# Side-chain edits in a minibinder against a YruB-family glutaredoxin-like protein

The surface covered by the binder combines several loops with the exposed faces of neighbouring helices, and it presents a mixture of nonpolar side chains, charged groups and accessible backbone. It belongs to a bacterial glutaredoxin-like protein of the YruB family. The binder is a helical miniprotein of 73 residues.

Target sequence: MEKVVVYSSDTCPYCVAAKDFLKENKVDFVEKNVTTDTEARNELIEKGYRGVPVIVVGDEEIVGFDKPRLESLLNL

Starting binder sequence: SPLLALAYGFGDPRMARAILAVARSSLSRERKKRLIRRTAAYYARLNGRTEPISDRSRDRFVDNVLRVVDAMQ

Computed backbone of the complex, before any changes:
């Protein structure tokens, strides 16, 4: 199974939706919470992203909660 | 900064300012929830976001916003 990382914030509605989707489909993921984790926030800035969620599946980086692309990459 | 943290989560500083104003108001908790929900929906449309969010996820988002703002005070 590909590793899944979610850069998220508690005050981001699409972050909440993305995490709920992954949990409902029993997909393990690592959360990097940019509200509480300065290092996670800096990682996003260095990558050139200006917001959350950013969902990393293996080598693929998905900006926003792109549900169809997630389903494809995760064979759901 | 409270506003900066909210802005990053929302992706739109205008939305963050509007939601902070509601959260810090003297409105009842239920009225705050309704206004935060409507404000978030308004800015989602303004920013071209079309993915539907379930009622459960939306309710969790609204509760998270109030919790985060309470913690800033």

All structures here are computer models, and all effects on binding are predicted by scoring them, not measured.

In the starting design, the binder's first helix and the following loop place Leu6 and Phe10 against target Thr11, and Tyr8 against target Val34, Leu44 and Arg50. A later loop gathers Arg49, Glu51 and Ile53 around target Tyr14. The fourth helix covers target Thr11 and Pro13 and forms salt bridges with target Asp10, Asp20 and Glu24.

Each variant is made from, and compared with, the best design so far, called the incumbent. Residues belong to the binder unless labelled as the target's.

## 1. Gly9 to Tyr, Arg49 to Glu, Ile53 to Val

Changing Gly9 to Tyr, Arg49 to Glu and Ile53 to Val decreases predicted affinity. In the incumbent, Gly9 of the first helix grazes target Ser9, Thr11, Cys12 and Val52, while loop residues Arg49 and Ile53 both meet target Tyr14. The variant cannot be placed reliably, so its contacts are unknown. A ring may not fit where glycine sat, although either loop edit could also be responsible.

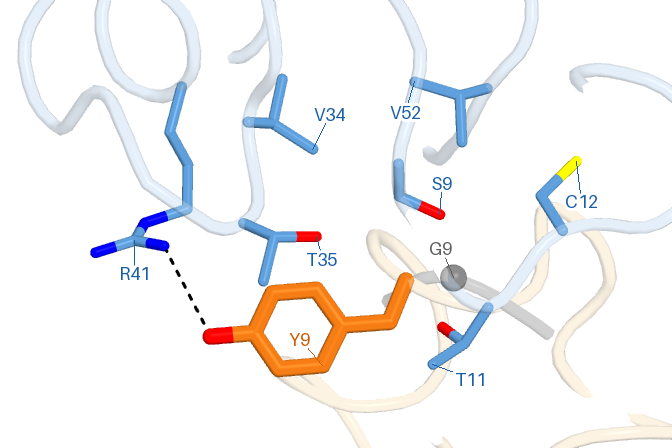
Gly9 to Tyr, with the old residue in gray, the new in orange, and target Ser9, Thr11, Cys12 and Val52 among the residues in blue. In every panel, a dashed line is a polar contact in that particular model; the text follows the consensus of the predictions, so the two can differ.

## 2. Ala44 to Leu

With Ala44 changed to Leu, the variant is superior by the score and becomes the incumbent. Alanine at this third-helix position makes no lasting contact, whereas leucine reaches target Pro13. The longer nonpolar side chain plausibly helps by burying more of the proline ring. Elsewhere, Tyr8 gains a contact with target Val52.

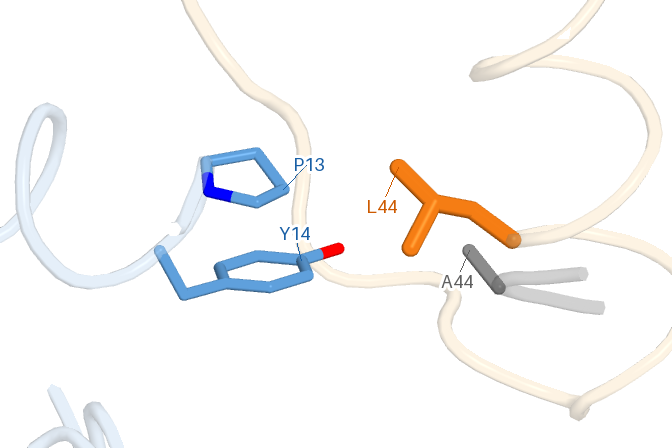
Ala44 to Leu, shown with target Pro13 and Tyr14.

## 3. Gly9 to Lys, Arg49 to Gln, Arg60 to Asn

Predicted affinity decreases sharply on changing Gly9 to Lys, Arg49 to Gln and Arg60 to Asn. Before the edits, Gly9 lies close to the target loop around Thr11, Arg49 rests on target Tyr14, and Arg60 of the fourth helix touches target Val16 while pairing with target Asp20. No dependable arrangement emerges afterwards. Neutral asparagine cannot preserve that salt bridge, and lysine may crowd the target loop, but these possible costs cannot be separated.

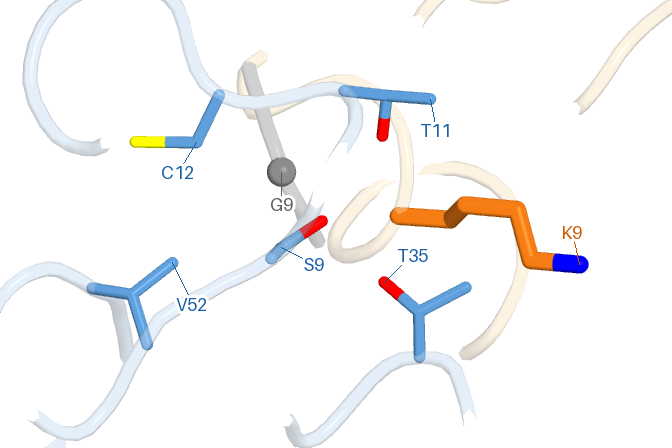
Gly9 to Lys, with the variant laid onto the earlier design's pose beside target Ser9, Thr11, Cys12, Thr35 and Val52.

## 4. Arg49 to Thr, Ile53 to Met, Phe61 to Tyr

The combination of Arg49 to Thr, Ile53 to Met and Phe61 to Tyr is far inferior by the score. The original residues cover a continuous patch: Arg49 meets target Tyr14, Ile53 spans target Pro13, Tyr14 and Ala17, and Phe61 of the fourth helix lies over target Thr11, Cys12 and Pro13. Reshaping all three may spoil their joint fit, but the variant's position is too uncertain to show how.

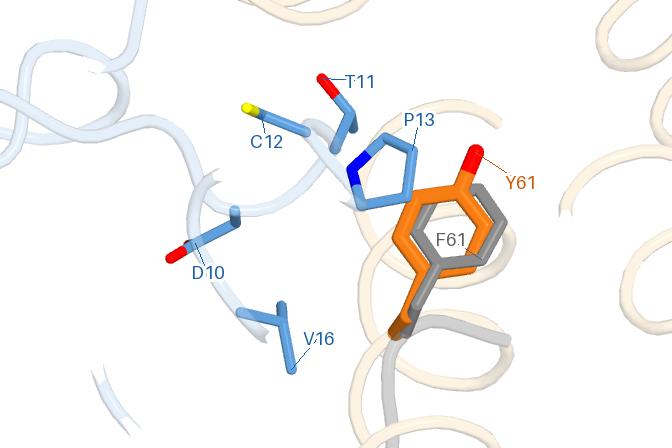
Phe61 to Tyr, shown with target Thr11, Cys12, Pro13 and Val16.

## 5. Gly9 to Tyr, Ser57 to Tyr

Editing Gly9 to Tyr and Ser57 to Tyr greatly decreases predicted affinity. Both edits put large rings in place of small residues, one skimming the target loop around Thr11 and the other, on the fourth helix, hydrogen bonding to target Asp20. The modelling yields no trustworthy complex. That has now accompanied each replacement of Gly9, which suggests limited room there, although none was made alone.

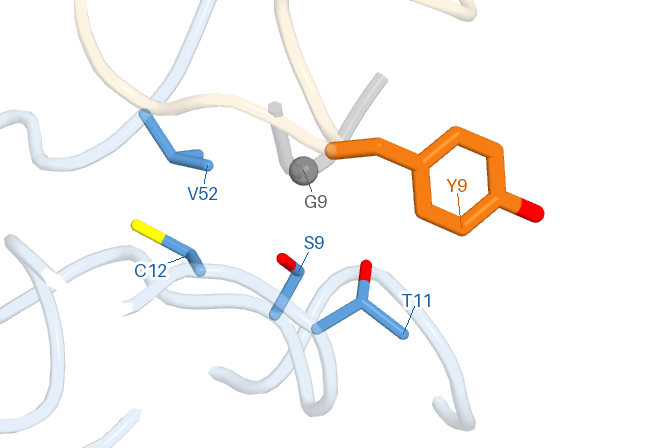
Gly9 to Tyr, shown with target Ser9, Thr11, Cys12 and Val52.

## 6. Tyr8 to Glu, Phe61 to Trp

Changing Tyr8 to Glu and Phe61 to Trp increases predicted affinity, and both edits pass into the incumbent. Position 8 exchanges its packing against target Val34, Arg50 and Val52 for a salt bridge with target Arg41. Trp61 retains the contacts of phenylalanine, extends to target Val16, and hydrogen bonds to the backbone of target Thr11, as its indole NH allows. Ala5 also gains a backbone hydrogen bond to that threonine. Either edit, or both, could account for the improvement.

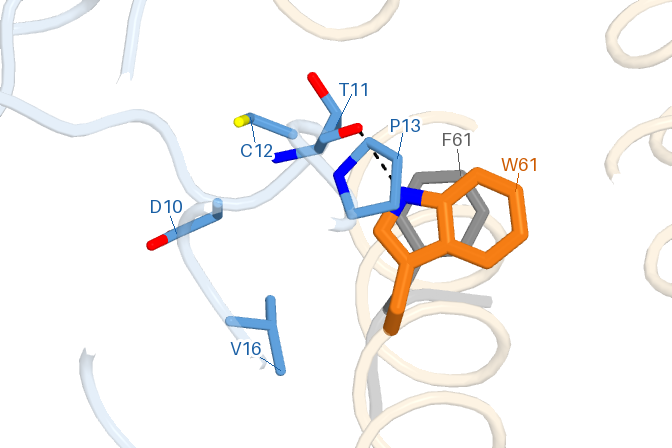
Phe61 to Trp, shown with target Thr11, Cys12, Pro13 and Val16.

## 7. Glu8 to Phe, Phe10 to Gly, Trp61 to Tyr

The variant carrying Glu8 to Phe, Phe10 to Gly and Trp61 to Tyr is far superior by the score and takes over as incumbent. Position 8 gives up its salt bridge and settles on target Thr11, which the ring of Phe10 previously touched. Gly10 now forms a hydrogen bond between its own backbone and that of target Val52, perhaps because a flexible residue with no side chain can approach closely. Tyr61 covers the same residues as tryptophan, without the hydrogen bond.

The binder also shifts on the target. Leu6 leaves target Thr11 for target Arg41 and Leu44, and Leu3 gains contact with target Arg41, while Ala5 loses its hydrogen bond and Asn64 its packing against target Asp10. The gain may reflect this broader reseating and cannot be assigned to one edit.

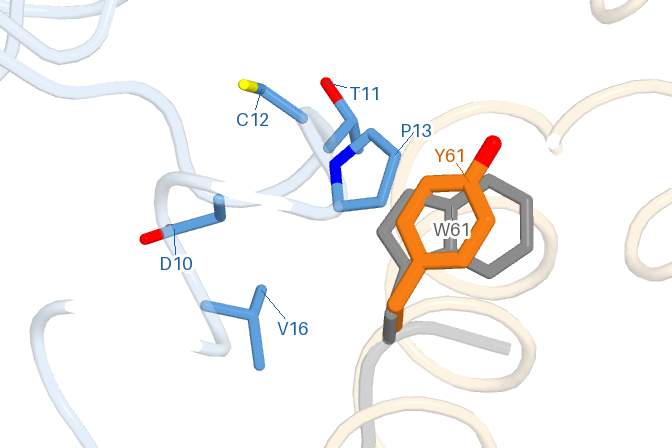
Trp61 to Tyr, shown with target Thr11, Cys12, Pro13 and Val16.

## 8. Leu3 to Glu, Ala7 to Leu, Glu51 to Gln

Predicted affinity decreases with Leu3 to Glu, Ala7 to Leu and Glu51 to Gln. In the first helix, Glu3 gains a salt bridge with target Arg41 but lacks leucine's contact with target Thr35. Leu7 keeps the backbone hydrogen bonds to target Ser9 and Thr11 and additionally touches target Val34. In the loop, Gln51 preserves the contacts with target Tyr14, Phe65 and Lys67, though without a negative charge near the lysine. These contacts do not clearly explain the loss.

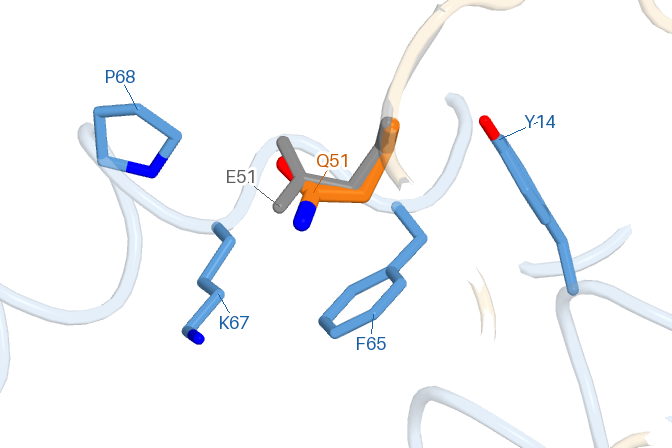
Glu51 to Gln, shown with target Tyr14, Phe65, Lys67 and Pro68.

## 9. Ala7 to Asn

The single edit Ala7 to Asn leaves the design far inferior by the score. Alanine sits against target Thr35 while its backbone hydrogen bonds to target Ser9 and Thr11. Asparagine makes only glancing contacts in this region, the bonds disappear, and Leu6 loses target Arg41. Since leucine preserved those bonds, size alone is an unlikely cause. A polar amide may be poorly accommodated in this close approach.

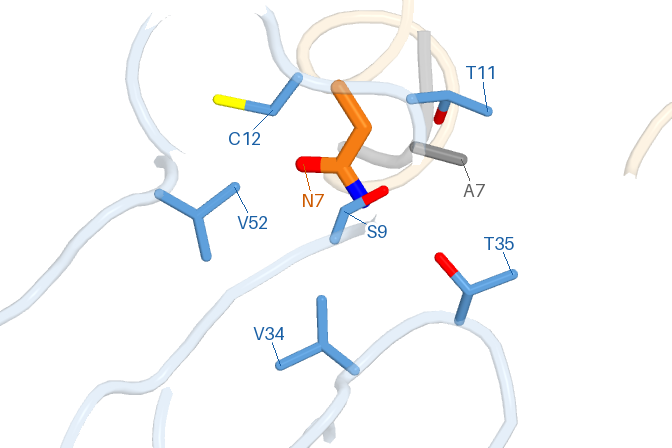
Ala7 to Asn, shown with target Ser9, Thr11, Val34 and Thr35.

## 10. Leu3 to Asp, Gly10 to Tyr, Glu51 to Trp

Together, Leu3 to Asp, Gly10 to Tyr and Glu51 to Trp produce a large decrease in predicted affinity. Asp3 touches target Arg41 but not target Thr35. Tyr10 lies against target Cys12 and Tyr14 without the backbone bond to target Val52, and Trp51 leaves glutamate's partners for target Pro13. Its loop rearranges: Thr50 takes over the backbone bond to target Tyr14, Pro52 meets target Pro13 and Ala17, and Ile53 loses target Tyr14. The new contacts apparently fail to repay those displaced.

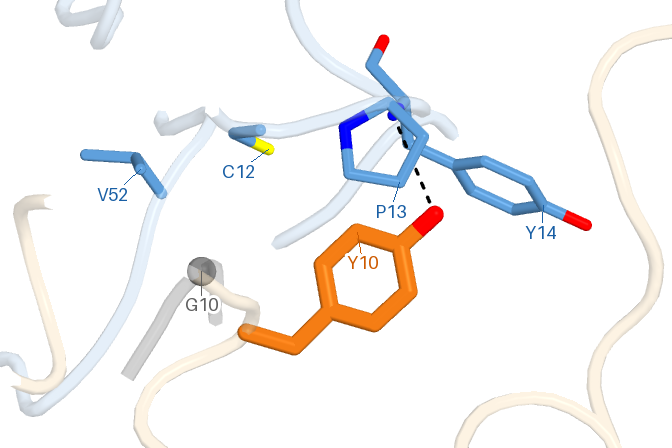
Gly10 to Tyr, shown with target Cys12, Pro13, Tyr14 and Val52.

## 11. Gly10 to Leu, Val68 to Arg

Pairing Gly10 to Leu with Val68 to Arg gives a variant that is markedly inferior by the score. Leu10 only brushes the target and lacks the backbone bond to target Val52. On the fourth helix, Arg68 keeps valine's contact with target Thr11 and adds a salt bridge to target Asp10. Meanwhile Leu6 loses target Arg41, and Glu51 loses target Lys67. Any benefit from the new charge pair seems to be outweighed.

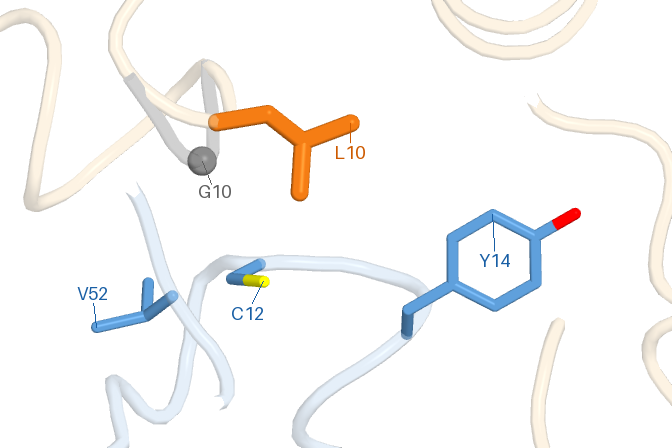
Gly10 to Leu, shown with target Cys12, Tyr14 and Val52.

## 12. Arg49 to Gln

Changing Arg49 to Gln leaves predicted affinity essentially unchanged, and the incumbent keeps arginine. Both side chains rest on target Tyr14, so this loop contact appears not to require a positive charge. The result also hints that the other two edits drove the decline in variant 3, although the background differs.

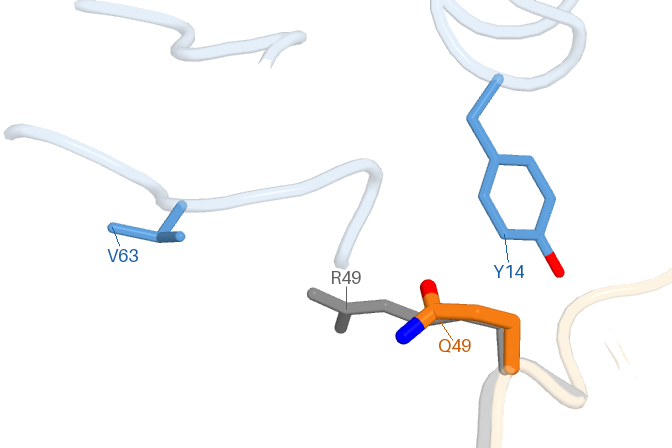
Arg49 to Gln, shown with target Tyr14 and Val63.

## 13. Gly10 to Leu

On its own, Gly10 to Leu decreases predicted affinity steeply. The backbone bond to target Val52 vanishes, and leucine finds no stable contact in return. Arg60 is no longer close to the like charge of target Lys23, but any relief is insufficient. This variant isolates the value of glycine, probably a matter of its small size or of the backbone conformations it permits.

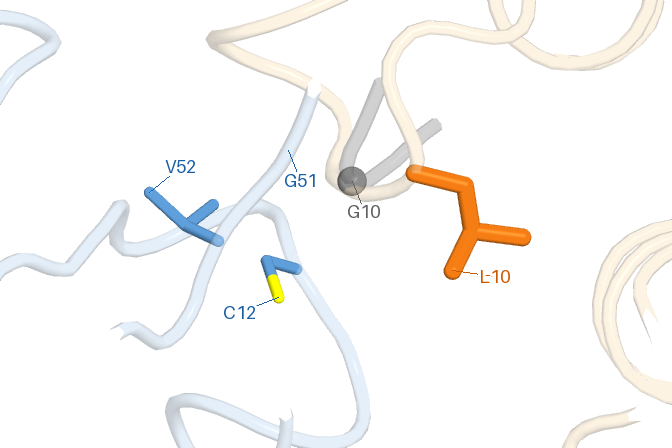
Gly10 to Leu, shown with target Cys12, Gly51 and Val52.

## 14. Ala21 to Arg, Glu51 to Gly, Tyr61 to Trp

With Ala21 to Arg, Glu51 to Gly and Tyr61 to Trp, the design is inferior by the score. Position 21, in the second helix, has no persistent target contact in either form. Gly51 retains the backbone bond to target Tyr14 but gives up packing against target Tyr14, Phe65 and Lys67, while Trp61 regains its bond to the backbone of target Thr11. Removal of the glutamate side chain is a plausible cause, though it is not tested separately.

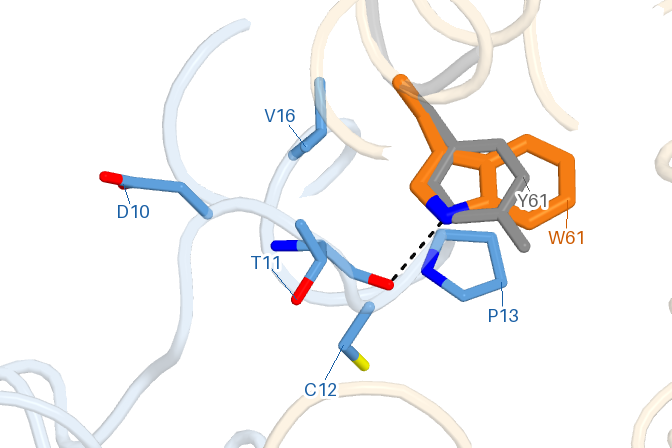
Tyr61 to Trp, shown with target Thr11, Cys12, Pro13 and Val16.

## 15. Ala7 to Leu, Gly10 to Ile

Editing Ala7 to Leu and Gly10 to Ile strongly decreases predicted affinity. Leu7 maintains alanine's contacts, and Ile10 touches target Gly51 and Val52 while keeping the backbone bond. The losses lie elsewhere: Leu3 and Leu6 part from target Arg41, and Glu51 no longer lies against target Tyr14. New contacts, including a salt bridge from Arg67 to target Asp10, do not compensate. The bond to target Val52 is thus not enough, and added bulk may disturb the seating of the wider interface.

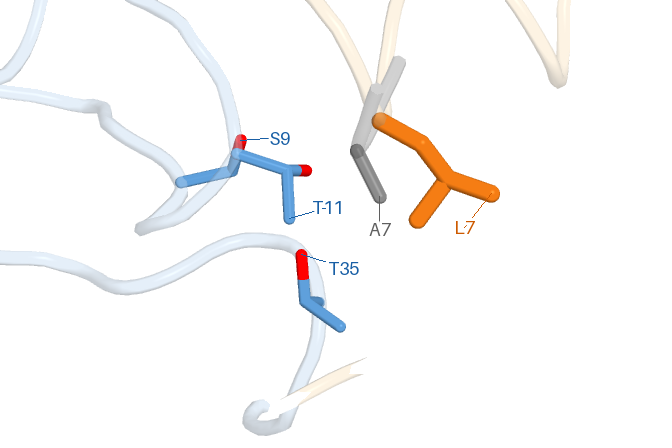
Ala7 to Leu, shown with target Ser9, Thr11 and Thr35.

## 16. Leu3 to Ala, Leu44 to Lys, Val65 to Leu

The set of Leu3 to Ala, Leu44 to Lys and Val65 to Leu proves far inferior by the score. In the incumbent, Leu3 meets target Thr35 and Arg41, Leu44 covers target Pro13, and Val65 of the fourth helix touches target Thr11. The variant has no reliably modelled placement. Shortening the first side chain, charging the second and enlarging the third could each impair nonpolar packing.

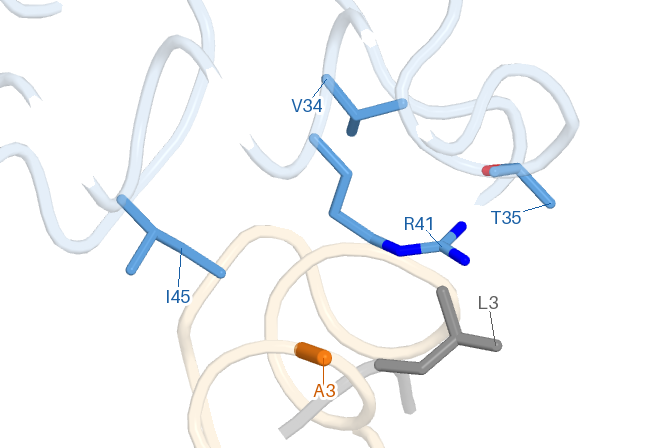
Leu3 to Ala, shown with target Val34, Thr35, Arg41 and Ile45.

## 17. Ala7 to Phe, Gly11 to Pro

Changing Ala7 to Phe and Gly11 to Pro decreases predicted affinity. Phe7 keeps alanine's contacts and reaches target Arg41, while Pro11 rests on target Arg50, which the loop glycine only grazed. The backbone bond to target Val52 passes from Gly10 to Gly9, and Leu6 trades target Arg41 and Leu44 for target Val52. Either proline's rigidity or the added ring may impose this less favorable alignment.

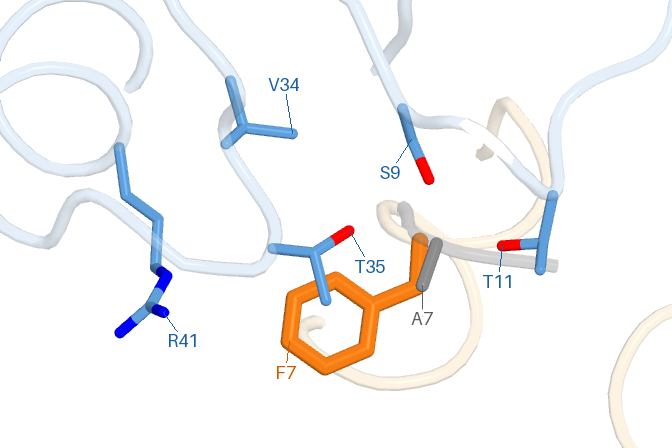
Ala7 to Phe, shown with target Ser9, Thr11, Thr35 and Arg41.

## The resulting design and the preferences of the target

The best design overall is variant 7, which is far superior to the start by the score. Its net edits are Tyr8 to Phe, Phe10 to Gly, Ala44 to Leu and Phe61 to Tyr.

Final binder sequence: SPLLALAFGGGDPRMARAILAVARSSLSRERKKRLIRRTAAYYLRLNGRTEPISDRSRDRYVDNVLRVVDAMQ

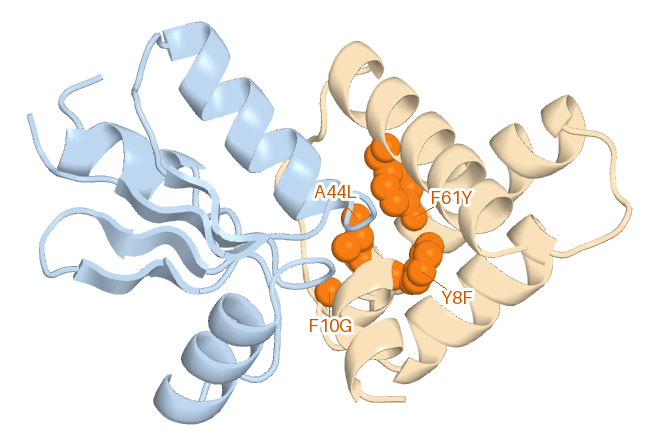
The whole final complex, with the target in pale blue, the binder in pale orange, and side chains that differ from the start as orange spheres.

The predictions favor a close backbone approach to the target's loops. Ala7 bonds to target Ser9 and Thr11, Gly10 bonds to target Val52, and single edits support both choices. Glycine also appears preferable at positions 9 and 11, on the weaker evidence of combined edits.

Around this segment, the models favor nonpolar and aromatic cover: Leu3 and Leu6 against target Arg41, Phe8, Val65 and Val68 on target Thr11, and Met15, Leu44, Ile53 and an aromatic residue at position 61 on target Pro13. Of these, only Leu44 has its benefit shown in isolation. Glu51 lies against target Tyr14, where position 49 accepts arginine or glutamine, and Ser57 and Arg60 supply polar partners for target Asp20.

The predictions argue most directly against bulk at position 10 and asparagine at position 7, and more tentatively against enlarging Gly9, stripping the side chain from position 51 or placing a charge at position 44. They give little support to adding a salt bridge when the close fit of the first helix and its loop is disturbed along with it.